# Fitting a minibinder to an actinomycete polyketide cyclase family protein

Tryptophans and valines offer a binder greasy surface to cover, while lysines and arginines need water or a polar partner. This site, on an actinomycete protein of the polyketide cyclase/dehydrase and lipid transport family, mixed both kinds across its strands, its loops and a neighbouring helix. The binder was a helical miniprotein of 91 residues.

Target sequence: MPKNLEATVDILAAPERVWQIVSDLSRMPEFSPMTRKMIPLGTPKAGTWTVNWNKDGWKVWPTSSRIVRFEPEREFAFRMNENGTTWSFTLEPIANGTRLTERRDVSAGVRWPVRKVIDTVLGGEPAFEENLLDGMKKTLAAIKAAAEAA

Starting binder: EEDEDEDDDEDLDEAELEFLESFAAHMQRIIRLKEAGKSISPEERRKLRDQLIRLFEQFLDNADDDDEEEREFIIAFFAFTFDEMIELLFQ

Nothing here was measured: the structures were computed, and the effect of each sequence change was inferred from them. Each mutant was built on, and compared with, the best design so far, called the reference. All replacements were in the binder.

1. In the Q28->M, F56->V, E70->D, T81->V mutant, predicted recognition of the target was much poorer. No reliable complex emerged. In the reference, Q28 lay against target L41, F56 against target W53 and P62, E70 formed a salt bridge with target K59, and T81 hydrogen-bonded to target E82. Valine lacks threonine's hydroxyl and aspartate has less reach than glutamate, so several of these contacts may have suffered together.

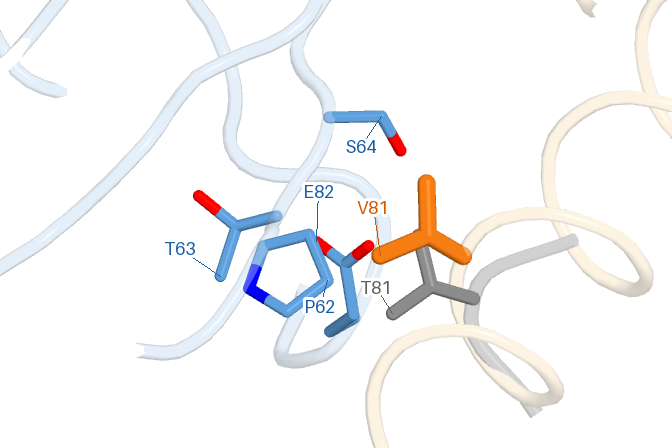
T81->V laid onto the reference pose near target P62, T63, S64 and E82, with the old side chain gray, the new one orange and target residues blue. The close-ups each come from a single predicted structure, whose polar contacts are dashed; the description keeps to bonds found in a majority of the models.

2. Carrying F19->L, E70->P, F73->Y and F78->V, the binder was predicted to interact more weakly than the reference, and its position was uncertain. F19 and F78 had both touched target P62, and F73 had rested on target K116 and V117. Smaller side chains at 19 and 78 would cover less surface, while proline removes the charge at 70 and can disturb a helix.

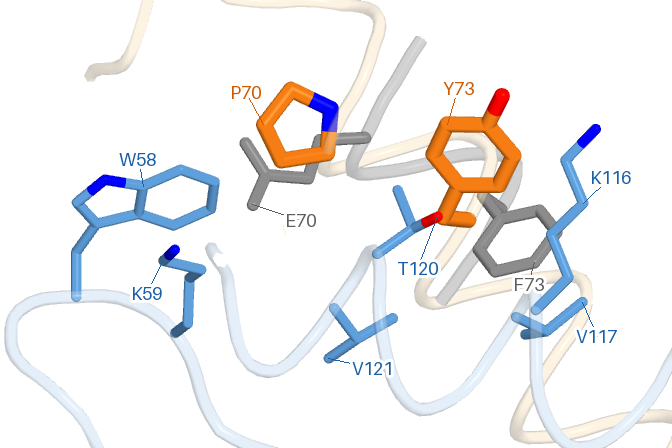
F73->Y and E70->P beside target W58, K59, K116 and V117.

3. With M85->Q and L89->I, the binder was expected to hold the target far less firmly. It found no dependable pose. M85 had nestled against target W49, V51 and S64, and L89 had also met W49. Glutamine is about as long as methionine but ends in a polar amide, probably a poor match for this largely nonpolar patch.

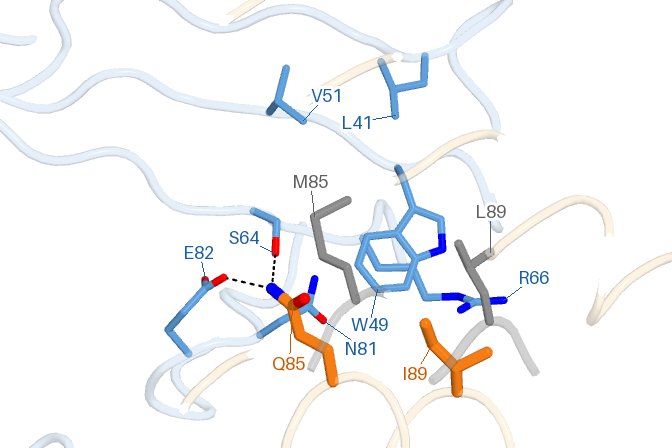
M85->Q and L89->I near target W49, V51 and S64.

4. With E16->Y and T81->K, predicted affinity fell sharply, and the binder could not be placed with confidence. E16 had paired with target R36 and hydrogen-bonded to target W53, while T81 had sat against target T63 and E82. Lysine might look like a partner for E82, but a long, charged chain may not fit where a compact threonine did. The tyrosine's share was unknown.

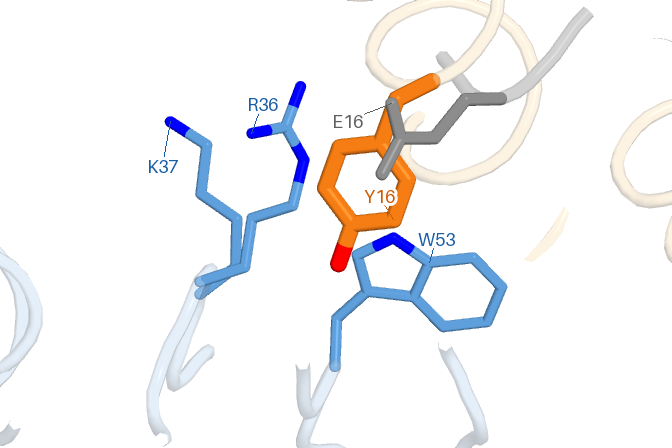
E16->Y laid onto the reference pose near target R36, K37 and W53.

5. In the E16->K, L89->F mutant, modelled recognition was poorer. K16 still touched target W53, with a backbone hydrogen bond, but the salt bridge to target R36 was gone, and like charges may have repelled. F89 failed to keep the leucine's contact with target W49. The binder shifted, pairing its E21 with target K37 but pulling F19 away from target W53 and P62.

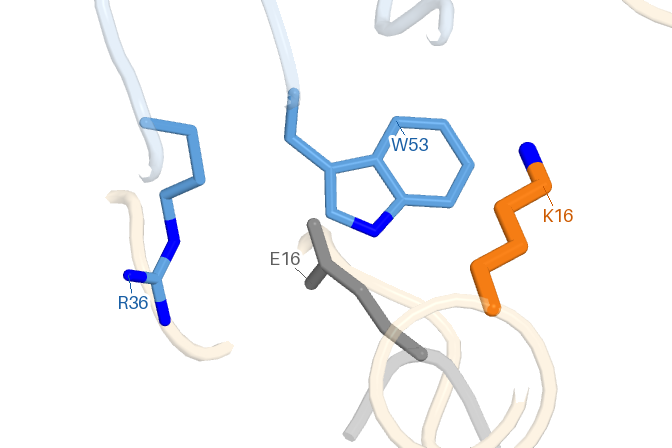
E16->K beside target R36 and W53.

6. Carrying L20->M and F23->Y, the binder formed a much stronger predicted interaction than the reference. L20 had touched target K37 and W53, whereas M20 lay against R36 and W53 and made a backbone hydrogen bond to W53. Y23 kept the phenylalanine's contact with target V51 and added W53. Binder E16 left W53 and gained a salt bridge to target K55. Flexible methionine and a longer aromatic side chain plausibly fitted around the tryptophan better, though their contributions could not be separated. This mutant became the reference.

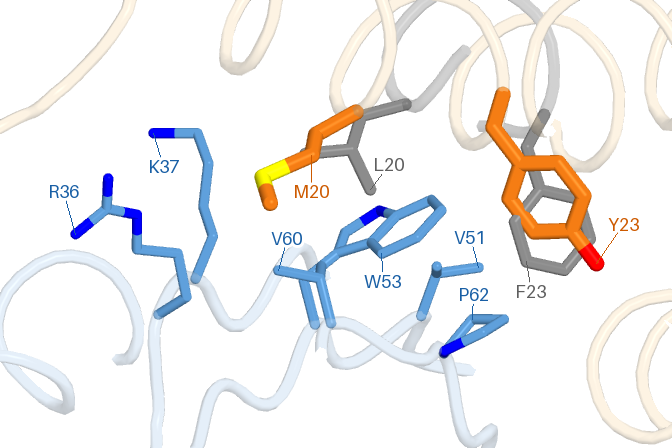
L20->M and F23->Y near target R36, K37, V51 and W53.

7. With E21->D, I31->L, D67->N and F77->H, the binder was predicted to grip the target much less firmly, and no trustworthy pose was found. F77 had lain among target W61, E82 and V117, where a smaller, more polar histidine would probably pack less well. The conservative replacements could also have mattered, since E21 had paired with target K37 and I31 had touched target L41 and W49.

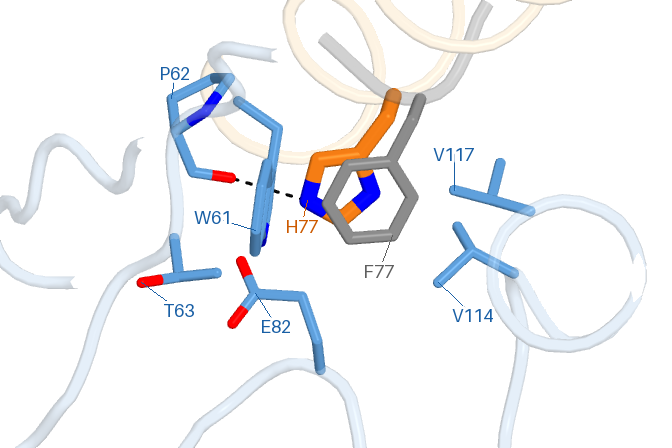
F77->H among target W61, E82, V114 and V117.

8. With F59->L, R71->H, F80->L and M85->G, computed affinity dropped steeply, leaving the binding arrangement unresolved. F59 had touched target V60, F80 had covered target E82 and P113, and R71 had only grazed target W58. Glycine at 85 removed the side chain that had met target W49 and V51, and it tends to loosen helices. Like mutant 3, this hinted that position 85 needs nonpolar bulk.

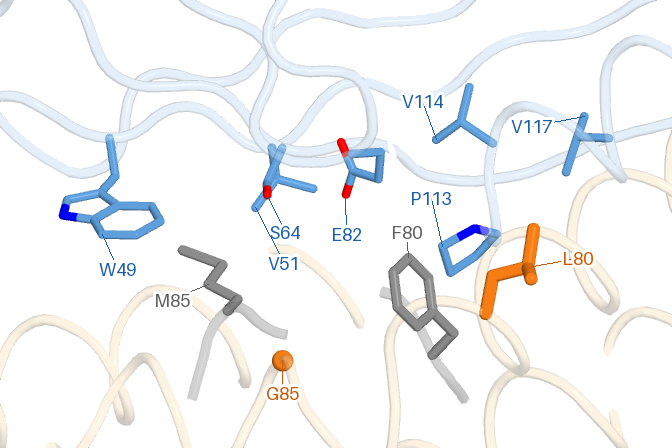
M85->G and F80->L laid onto the reference pose near target W49, V51, E82 and P113.

9. In the D9->N, E16->R, L17->R, F80->Y mutant, predicted recognition was far poorer, with no credible pose. E16 had formed salt bridges with target R36 and K55, and L17 had leaned on target K37. Arginines aimed at this positive patch would probably be repelled, although the replacement at 80 may have contributed too.

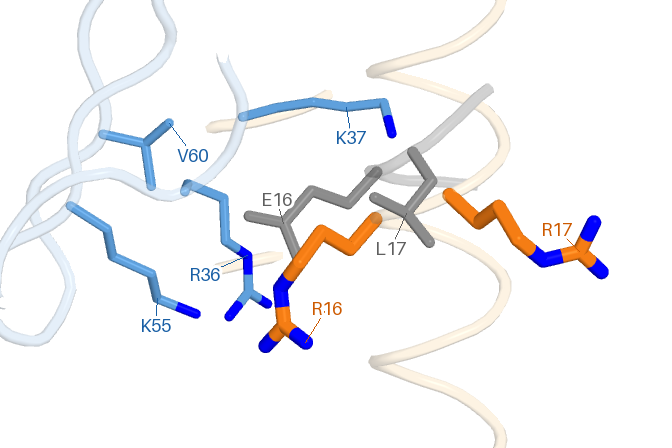
E16->R and L17->R laid onto the reference pose near target R36, K37 and K55.

10. Carrying M27->Y, E70->L, E84->Y and L88->N, the binder made a far weaker modelled interaction than the reference. L70 touched target W58 and V121 but could not keep the salt bridge to target K59. Y84 traded a salt bridge with target R111 for a hydrogen bond, N88 lost target N81, and binder Y23 left target W53. New packing, including Y27 on target L41, apparently did not make up for these losses.

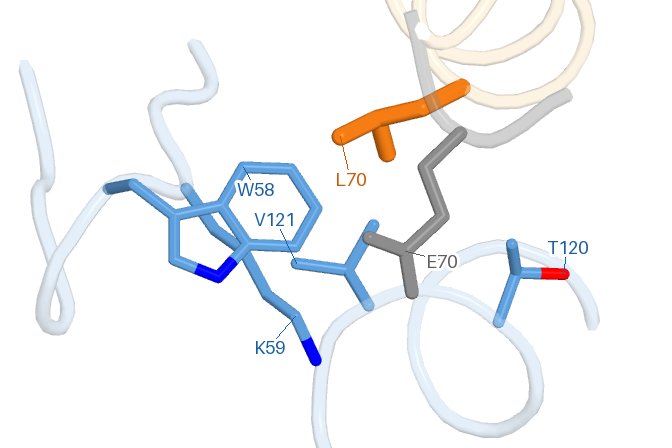
E70->L beside target W58, K59, T120 and V121.

11. With D9->E, Q28->M, A63->L and E70->R, the predicted hold on the target was much looser. E9 stayed clear of the target, M28 kept the contact with target L41, and L63 only brushed target W58 and V60. R70 touched target W58 and T120 but put a positive charge where glutamate had paired with target K59, making it the likeliest cause. Binder I74 also lost target W58, and Y23 again lost target W53.

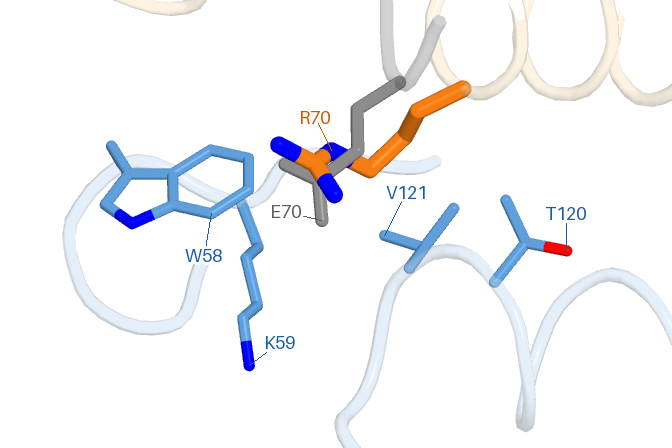
E70->R beside target W58, K59, T120 and V121.

12. With D13->A and Q28->K, expected affinity fell a long way. D13 had only skimmed target R36, A13 made no lasting contact, and K28 touched target L41 as glutamine had. These local changes explained little. Elsewhere, binder Y23 lost target W53, M20 lost target R36 and E16 lost its pairing with target K55, so the first helix may have settled differently.

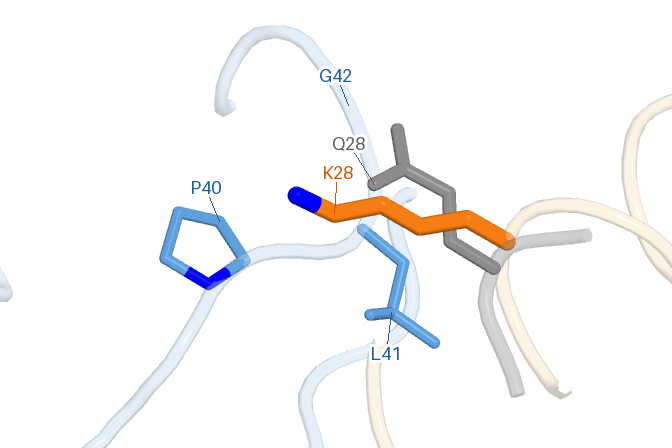
Q28->K next to target P40, L41 and G42.

13. In the D9->S, L12->V, E16->M, F59->Y mutant, predicted recognition was better. Positions 9 and 12 had no steady contact before or after. M16 gave up the salt bridges to target R36 and K55 and only grazed target V60, which Y59 no longer held. Meanwhile binder L17 gained target R36, and binder D67 and R71 took over from D65 on target W58. The contacts did not clearly explain the gain, but an acid at 16 was evidently dispensable in this setting. This mutant became the reference.

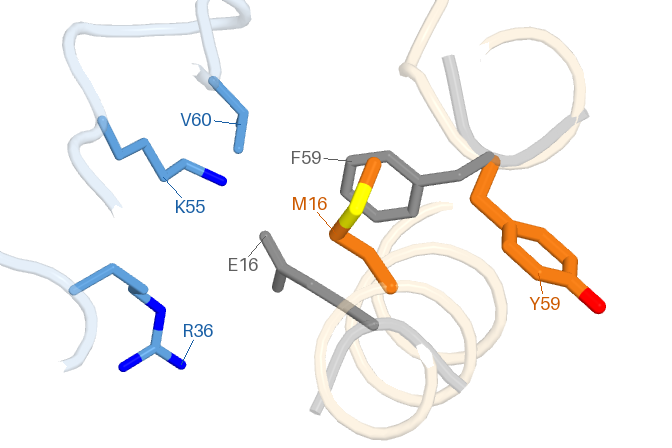
E16->M and F59->Y near target R36, K55 and V60.

14. Carrying D13->E and L89->I, the binder formed a predicted interaction that roughly matched that of the reference. D13 had just brushed target K55, while the longer E13 made a salt bridge to target R36. I89 kept the contact with target W49, which made M85->Q the likelier problem in mutant 3. Binder D67 and R71 lost target W58, perhaps offsetting the new salt bridge. The reference stayed unchanged.

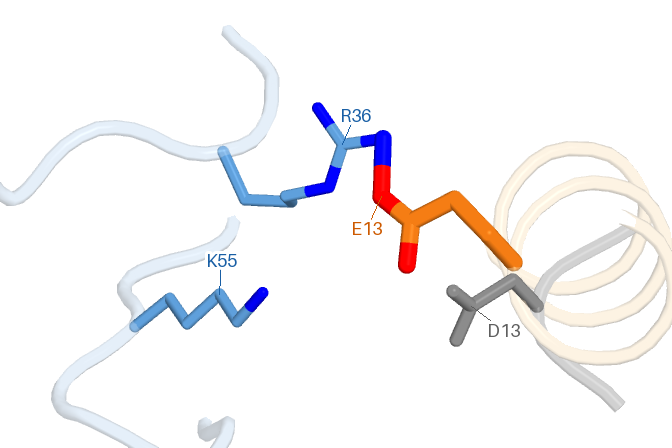
D13->E near target R36 and K55.

15. With D13->N and E21->S, the binder was computed to hold the target far less firmly, and its placement was unreliable. Both replacements removed negative charge near the target's basic patch. D13 had scarcely reached target K55, but E21 had packed against target K37 and formed a salt bridge with it. A short, neutral serine could hardly do the same, making it the stronger suspect.

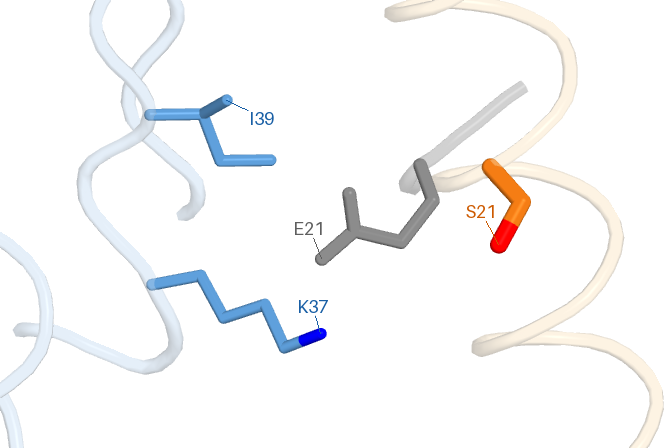
E21->S beside target K37 and I39.

16. With M16->E and T81->R, predicted affinity fell heavily, and no convincing complex formed. M16 had made little contact, and glutamate had worked there in earlier references, so suspicion fell on R81. T81 had fitted against target P62 and T63, hydrogen-bonding to the backbone of P62. Arginine was probably too large for that space.

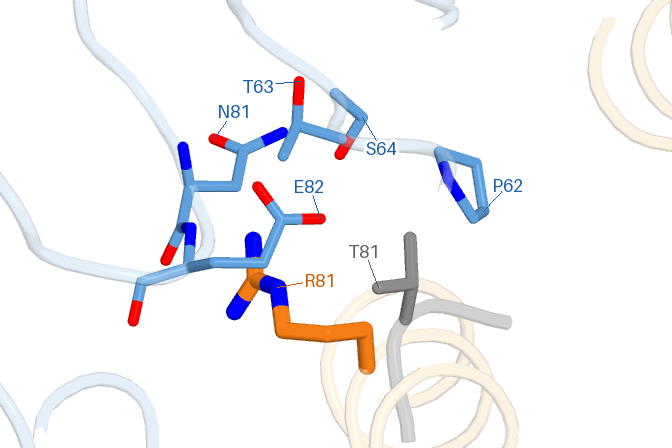
T81->R laid onto the reference pose near target P62, T63 and E82.

17. In the A24->L, I31->W, D61->L, I74->E mutant, modelled recognition was much poorer. L24 added target V51 to its contact with I39, W31 added target T48 to L41 and W49, and L61 lost a faint contact with target W58. E74 formed a salt bridge with target K59 but gave up isoleucine's packing on target W58, K59 and V121. The binder shifted, and its M20 lost the backbone hydrogen bond to target W53. Added bulk and lost nonpolar packing may both have been responsible.

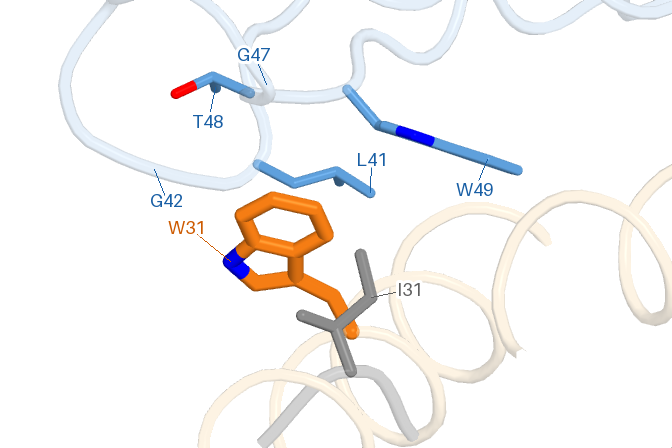
I31->W near target L41, T48 and W49.

The best design was mutant 13, predicted to bind far better than the start. It carried L20->M and F23->Y, followed by D9->S, L12->V, E16->M and F59->Y.

Final binder: EEDEDEDDSEDVDEAMLEFMESYAAHMQRIIRLKEAGKSISPEERRKLRDQLIRLFEQYLDNADDDDEEEREFIIAFFAFTFDEMIELLFQ

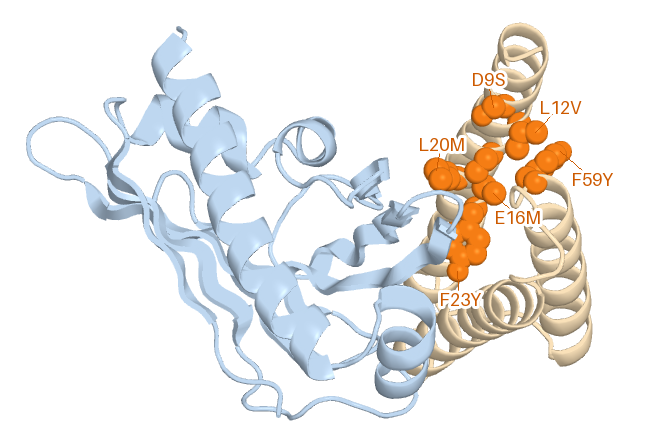
The final complex, with the target pale blue, the binder pale orange and side chains that differ from the start as orange spheres.

Because replacements always came in groups, the lessons for individual positions remained inferences. The predictions favored broad nonpolar coverage of the target's tryptophans. On the binder's first helix, that meant flexible M20 and aromatic F19 and Y23 around target W53, with I31 on target L41 and W49. On the third helix, it meant aliphatic I74 on target W58 and V121, aromatic F73, F77, F78 and F80 along the surface from target P62 to V117, and M85, L88 and leucine or isoleucine at 89 on target W49.

Among polar contacts, the predictions favored a small hydrogen-bonding threonine at binder position 81, and glutamates at 21, 70 and 84 facing target K37, K59 and R111. Position 16 could be glutamate or methionine. They argued against positive charge at 16, 17 or 70, long basic side chains at 81, polar or missing side chains in the nonpolar core, and giving up packing to gain a salt bridge.